# Nanobody design against photosystem I subunit IV

The target is photosystem I reaction center subunit IV from Prochlorococcus marinus.

Target sequence: MAIARGDFVRIKRPESYWYNEIGKVASIDKTGIKYNCTVRFDKCNYAGISGTAEGATTNMFAESELEKA

Starting nanobody, numbered sequentially along its chain: EVQLLESGGGEVQPGGSLRLSCAASGFTFSINMMSWYRQAPGKQREWVSTIKSDGSTRYAESVKGRFTISRDNAKNTLYLQMSSLRAEDTAVYYCAKHSLLPYGSGGPYREEFYWGQGTLVTVKP

Structure prediction before any mutation:
């Protein structure tokens, strides 16, 4: 089934900090960009962007990198 | 400025072992997710292994059980211990620092990597 806003998805990007984590699709861009799905996580803590423990809770993924949960 | 300097590559016979090192500077090493990638001649760069700041590790299926990723936060150094090497392991191995970068100006973030220059591993036939 196609990925839609509001779906819960599992991340299948192997290099991702969020690999195999479940997030919620917050938006889907339809203008033709590759990484068009914005996914929000509420259980992952990653400090890589800011150098702090709070880190980022969203990222962009291609639909092919997502598995509907 | 992020700097990643790989070393430890060389020629080895099948079944042999090598230990790669990656000296890191220009960022807070201990809190960053670090990875190894490799690129064989004529192929796309492929993920090999990842270690998170909490010490958890993941491996590509092709290297699981043969390679071990580790880190020494006191020395700002990432390691890859390679054993039971095979001809298909021949590649340039790259140290990679994970980063989240803004998508365009003010957009959501992307996962990107800063790359070292690579170190060549050749497993003789």
């Amino acid at each position: 089934m196609a990925i839609a806003r509001g779906d819960f998805v599992r991340i299948k990007r192997p290099e991702s900090y969020w690999y195999n984590e479940i997030g919620k699709v917050a938006s889907i861009d339809k203008t033709g960009i590759k990484y068009n799905c914005t996914v929000r996580f509420d259980k992952c803590n990653y400090a890589g962007i800011s150098g702090t423990a709070e880190g980022a809770t969203t990222n962009m993924f291609a639909e092919s990198e997502l598995e509907k949960a | 400025e992020v700097q990643l300097l790989e070393s430890g590559g060389g020629e080895v016979q099948p079944g042999g072992s090598l230990r790669l090192s990656c000296a890191a500077s220009g960022f807070t090493f201990s809190i960053n997710m670090m990875s190894w990638y490799r690129q064989a001649p004529g192929k796309q760069r492929e993920w090999v292994s990842t270690i998170k700041s909490d010490g958890s590790t993941r491996y590509a299926e092709s290297v699981k059980g043969r390679f071990t990723i580790s880190r020494d936060n006191a020395k700002n150094t990432l390691y890859l211990q390679m054993s039971s090497l095979r001809a298909e392991d021949t590649a340039v191995y790259y140290c990679a620092k994970h980063s989240l970068l803004p998508y365009g100006s003010g957009g959501p973030y992307r996962e990107e990597f800063y790359w070292g220059q690579g170190t060549l591993v050749t497993v003789k036939p």

All structures and binding effects described here are computed predictions, and none has been measured.

## Round 1: F29I/I31N/L100P/E112Y

The predicted effect of F29I/I31N/L100P/E112Y on binding is negative. The first two substitutions sit in the binder's CDR1 loop and the others in CDR3. Neither the starting nanobody nor this variant docks convincingly, so contacts cannot explain the difference. The starting design remains the baseline.

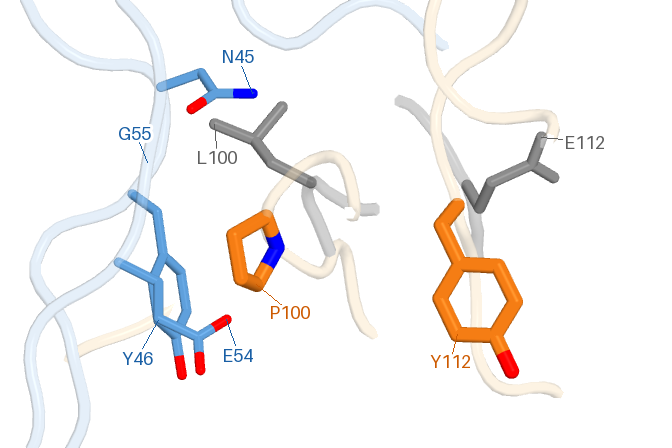
L100P/E112Y near target N45, Y46, E54 and G55, with the old binder laid onto the new pose, old side chains in gray, new ones in orange and target residues in blue. Only one of the repeated predictions is pictured each time, with dashes for its possible hydrogen bonds; a bond that most other predictions lack is treated as absent in the text.

## Round 2: H98N/L101I/P108A/E112Y

Flagging H98N/L101I/P108A/E112Y — probably tighter than the baseline, as modelled. With these CDR3 substitutions, the binder settles into a defined pose. Its N98 lies against target Y46 and its A108 against target M60, while I101 and Y112 make no lasting contact.

The smaller asparagine may fit beside the tyrosine ring better than histidine, and removing a proline may let the loop adjust, but no substitution is tested alone. All four enter the baseline.

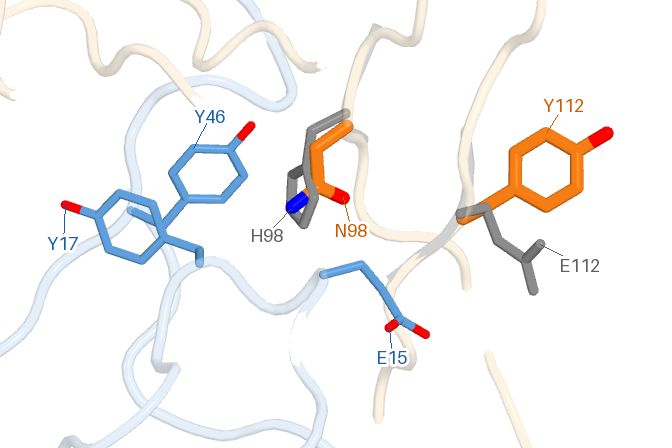
H98N/E112Y with target E15, Y17 and Y46.

## Round 3: S56A/N98H/I101L/A108P

If S56A/N98H/I101L/A108P is introduced, the predicted verdict for binding is impairment. This trims a non-contacting serine in CDR2 and reverses three of the previous substitutions, including those facing target Y46 and M60. The pose becomes uncertain again, which suggests that at least one of the three matters and that E112Y is not enough by itself. The baseline stays.

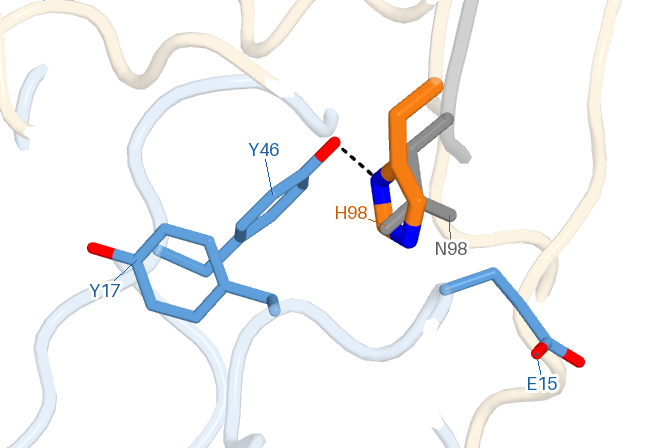
N98H with target E15, Y17 and Y46.

## Round 4: F29L/S56T/S99A/G106S

Following F29L/S56T/S99A/G106S, the modelled complex shows improved binding. Binder positions 29, 56 and 106 have no persistent target contact before or after. In CDR3, A99 now grazes target Y46, where serine had no steady contact, and neighboring L100 gains packing against the same ring.

Removing the serine hydroxyl may help this stretch settle on an aromatic surface, though the gain belongs to the whole set. All four substitutions are carried forward.

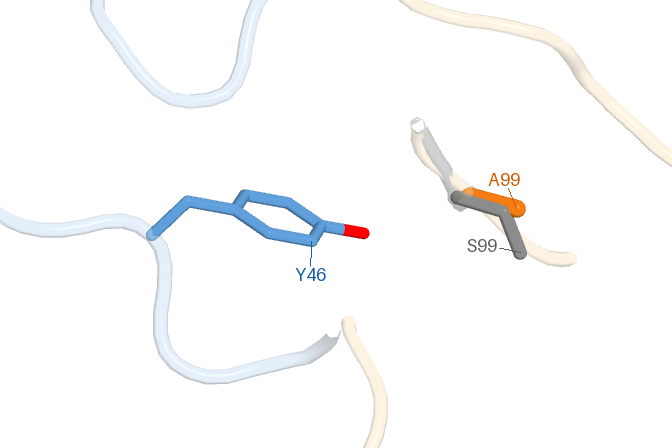
S99A with target Y46.

## Round 5: Y103I

The computed effect of Y103I on binding is strongly negative. In the baseline, this CDR3 tyrosine rests against target I33, Y35 and M60 and hydrogen-bonds to the backbone of target K34 and Y35. With isoleucine, no reliable pose remains.

Isoleucine is hydrophobic but lacks the reach, flat ring and hydroxyl of tyrosine, so hydrophobicity alone appears insufficient here. The baseline keeps Y103.

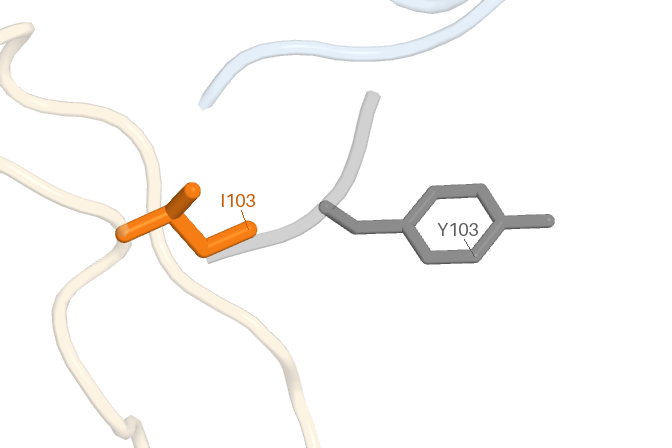
Y103I, with the old binder laid onto the new pose.

## Round 6: L29F/T56E/A99G/F113Y

Flagging L29F/T56E/A99G/F113Y — predicted to be looser than the baseline. Binder E56 forms a new salt bridge with target K43, and G99 brushes target I49 where alanine brushed Y46. Binder Y113 lies against target E15 as phenylalanine did, and position 29 still has no steady contact.

Elsewhere, CDR1 gains contacts with target A47 and G48. However, binder N98 loses its hydrogen bond to target Y46, and binder K52 and L100 lose their packing on target Y17 and W18, respectively. The gains seem not to repay these losses on the target's aromatic residues. The set is dropped.

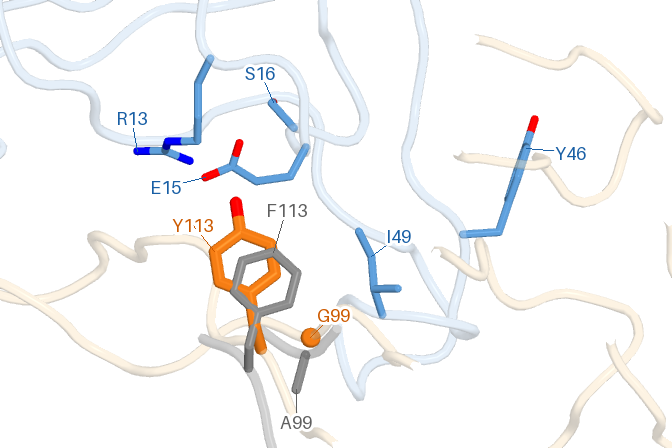
F113Y/A99G with target R13, E15, S16, Y46 and I49.

## Round 7: N98F/A99G/S105G/R110H

If N98F/A99G/S105G/R110H is introduced, the expected result is impaired binding. In CDR3, F98 spans target Y17 and Y46 and hydrogen-bonds to Y46 through its backbone, but cannot make asparagine's side-chain bond. Binder H110 adds target M60 to the Y35 contact that arginine made. Binder position 99 still grazes target Y46, and 105 stays out of steady contact.

CDR1 gains hydrogen bonds, while binder Y103 loses its contacts with target I33 and K34, and framework W47 leaves target E15. Extra packing in one place may come at the cost of fit in another. The baseline is unchanged.

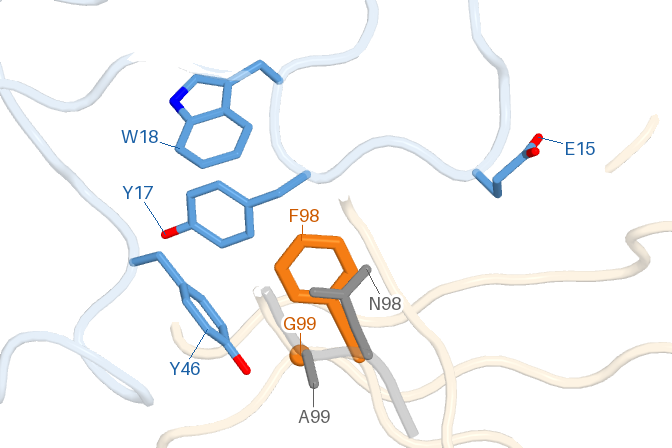
N98F/A99G with target E15, Y17, W18 and Y46.

## Round 8: R58I

Following R58I, the complex shows severely impaired predicted binding. This CDR2 arginine hydrogen-bonds to the backbone of target P14 and lies along target Y19. The isoleucine variant cannot be placed with confidence, plausibly because a short, branched side chain offers neither the reach nor the hydrogen-bond donor. R58 is retained.

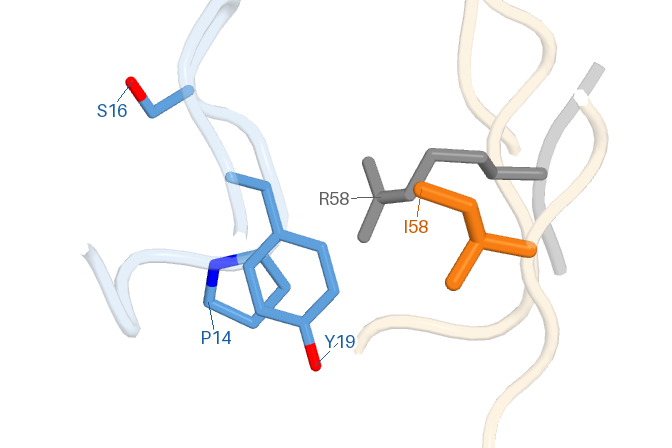
R58I with target P14, S16 and Y19.

## Round 9: N98M/L100I/Y109H/E111N

The predicted effect of N98M/L100I/Y109H/E111N on binding is strongly negative. All four CDR3 positions contact the target in the baseline, and the variant has no dependable pose. Binder N98 hydrogen-bonds to target Y46, L100 rests on target W18 and Y46, and Y109 pairs backbone to backbone with target M60.

Binder E111 forms a salt bridge with target R13, hydrogen-bonds to target S16 and the Y17 backbone, and packs against S16 and W18. Losing its charge and length is a plausible cause, but cannot be separated from the other changes. None is kept.

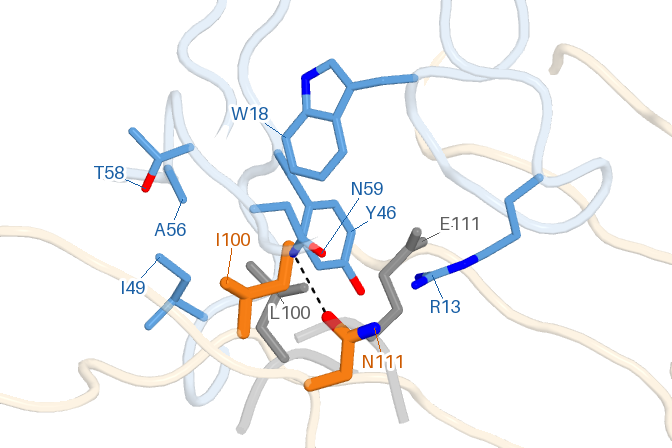
L100I/E111N with target residues including R13, W18, Y46 and I49.

## Round 10: R110I

Flagging R110I — expected to bind more loosely than the baseline. Isoleucine keeps this CDR3 position against target Y35 and adds target M60. Binder M33 also gains contact with target Y46, and binder K52 a salt bridge with target E21.

Against that, binder N98 loses its hydrogen bond to target Y46, L100 loses its packing on that ring, and Y103 leaves target I33. The branched side chain may disturb how the rest of CDR3 sits. R110 stays.

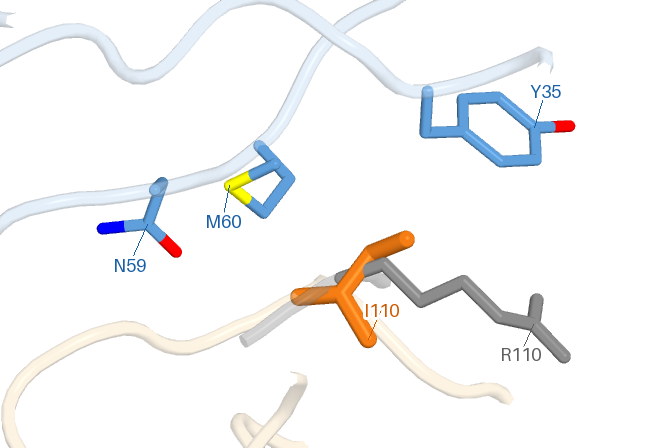
R110I with target Y35, N59 and M60.

## Round 11: N98F/A99G/A108P/R110Y

If N98F/A99G/A108P/R110Y is introduced, the computed verdict for binding is essentially no change. Binder F98 and G99 make the same contacts as in round 7. P108 extends alanine's contact with target M60 to T38 and N59, while Y110 only skims target Y35 and N59. CDR1 gains contacts, but binder W47 leaves target P14 and E15, and Y103 leaves target I33.

Gains and losses appear to cancel. Proline at 108, present in the poorly docked starting design, seems tolerable in this company. The baseline stays.

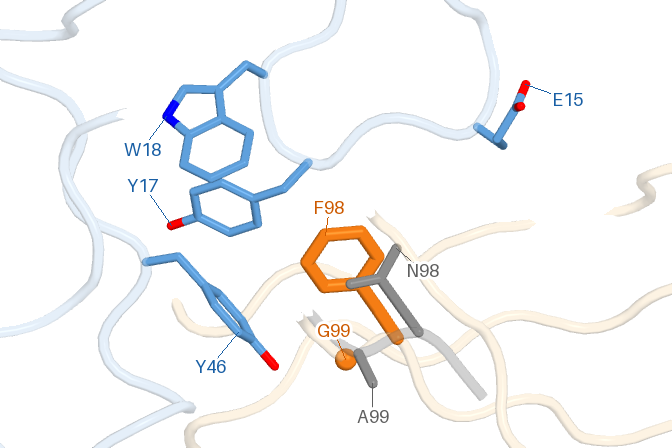
N98F/A99G beside target E15, Y17, W18 and Y46.

## Round 12: M33F/L100Y/G104V/Y109N

Following M33F/L100Y/G104V/Y109N, the modelled complex shows impaired binding. In CDR1, F33 keeps methionine's contacts with target S16 and Y17 and adds I49. Binder Y100 stays on target W18 and Y46, reaches A56 and hydrogen-bonds to the T58 backbone. Binder V104 grazes target M60 but no longer I33, and N109 trades the backbone bond with target M60 for contacts with R13, Y35 and N59.

The pose shifts, and binder Y103 loses target I33 and its bonds to the K34 and Y35 backbone. Unseating that tyrosine probably outweighs the new contacts. The set is dropped.

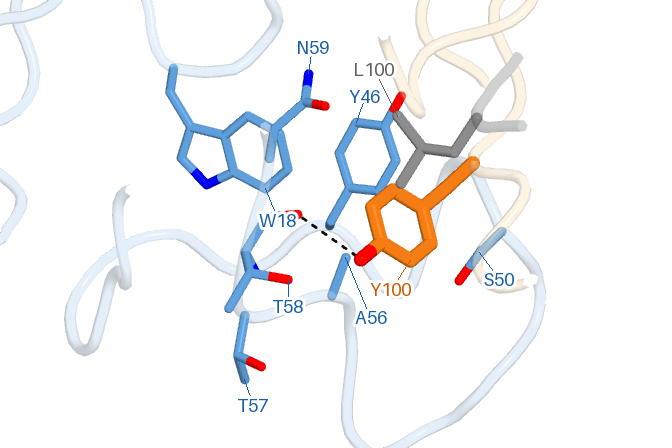
L100Y with target residues including W18, Y46, A56 and T58.

## Round 13: F113N

The predicted effect of F113N on binding is positive. Near the end of CDR3, phenylalanine lay against target E15, whereas asparagine makes no lasting target contact. The contacts alone do not explain the gain. One possibility is that a bulky nonpolar ring is a poor neighbor for a carboxylate, and a small polar residue leaves it better hydrated. F113N joins the baseline.

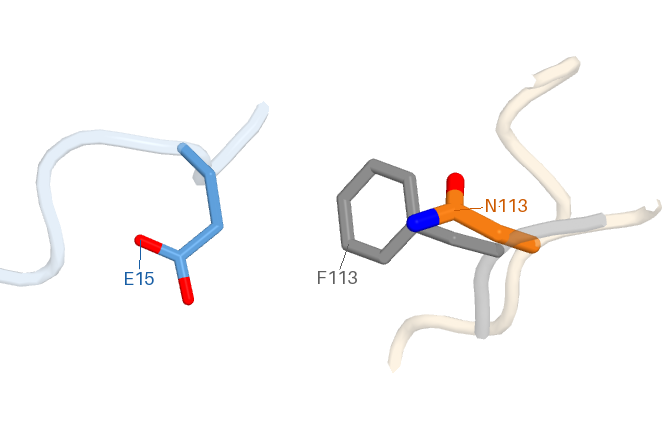
F113N with target E15.

## Round 14: N32Y/L100F/Y103F/Y109W

Flagging N32Y/L100F/Y103F/Y109W — predicted to be far looser than the baseline. Beforehand, N32 in CDR1 brushes target G48, binder L100 nestles against target W18, Y46 and I49, and binder Y109 pairs with the target M60 backbone. Afterward, the pose is unresolved.

Larger rings may crowd these sites, and Y103F removes the hydroxyl that can bond to the backbone of target K34 and Y35. Either could contribute, and the baseline stands.

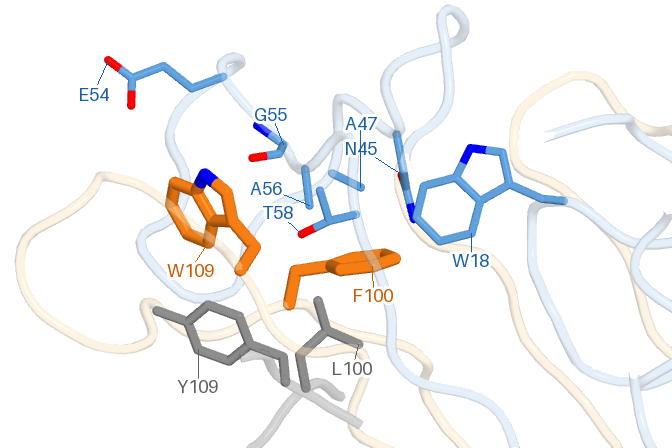
L100F/Y109W with target residues including W18, N45, A56 and T58.

## Round 15: R58K/L100W/Y103W/R110N

If R58K/L100W/Y103W/R110N is introduced, the predicted verdict for binding is severe impairment. No trustworthy pose emerges. Lysine keeps the charge at binder position 58 but may not reproduce arginine's fit to target P14 and Y19, and N110 offers less length to lay against target Y35. Tryptophan may be too bulky where L100 met target W18, Y46 and I49, or where Y103 met target I33, Y35 and M60. The individual effects are unknown, and none of the substitutions is kept.

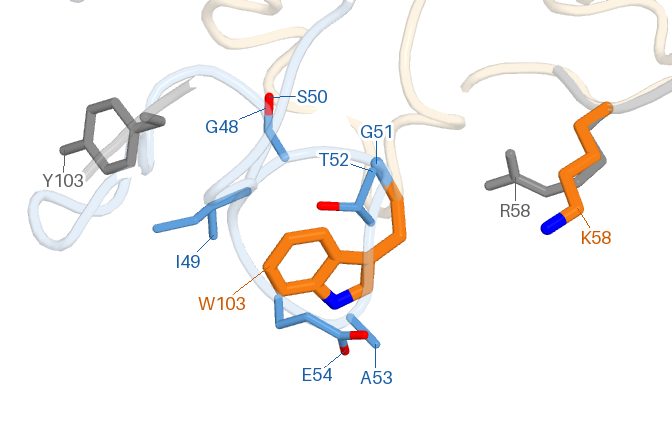
Y103W/R58K with target residues G48 through E54, the old binder laid onto the new pose.

## The resulting design

The best design comes from round 13 and carries F29L/S56T/H98N/S99A/L101I/G106S/P108A/E112Y/F113N. Its predicted binding is far better than that of the starting nanobody, with moderate confidence in the modelled interface.

Final sequence: EVQLLESGGGEVQPGGSLRLSCAASGFTLSINMMSWYRQAPGKQREWVSTIKSDGTTRYAESVKGRFTISRDNAKNTLYLQMSSLRAEDTAVYYCAKNALIPYGSSGAYREYNYWGQGTLVTVKP

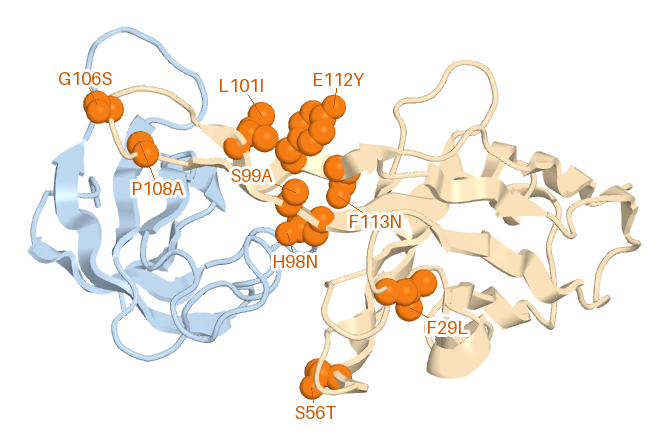
The whole final complex, with the target in pale blue, the binder in pale orange and side chains that differ from the start as orange spheres.

## What the predictions favor

CDR3 carries most of the interface. The predictions favor tyrosine at binder position 103, combining packing on target I33, Y35 and M60 with hydrogen bonds to the target backbone. Around target Y46, they favor compact, polar N98, small A99 and aliphatic L100, although F98 is tolerated in one combination. Binder A108 and the Y109 backbone meet target M60, long R110 lies against target Y35, and acidic E111 complements target R13 and S16. At binder position 113, small, polar asparagine is preferred to phenylalanine.

Outside CDR3, the predictions favor arginine at 58, reaching target P14 and Y19. Binder M33 and K52 cover target Y17, and framework W47 covers target P14 and E15.

Single substitutions support the preferences at 58, 103, 110 and 113, while the rest are inferred from grouped changes and contacts. The predictions argue against isoleucine at 58, 103 or 110 and, more tentatively, against aromatic bulk at 100 or removing the charge at 111. Variants that gain new contacts while loosening binder Y103 or the hold on target Y46 never improve on the baseline.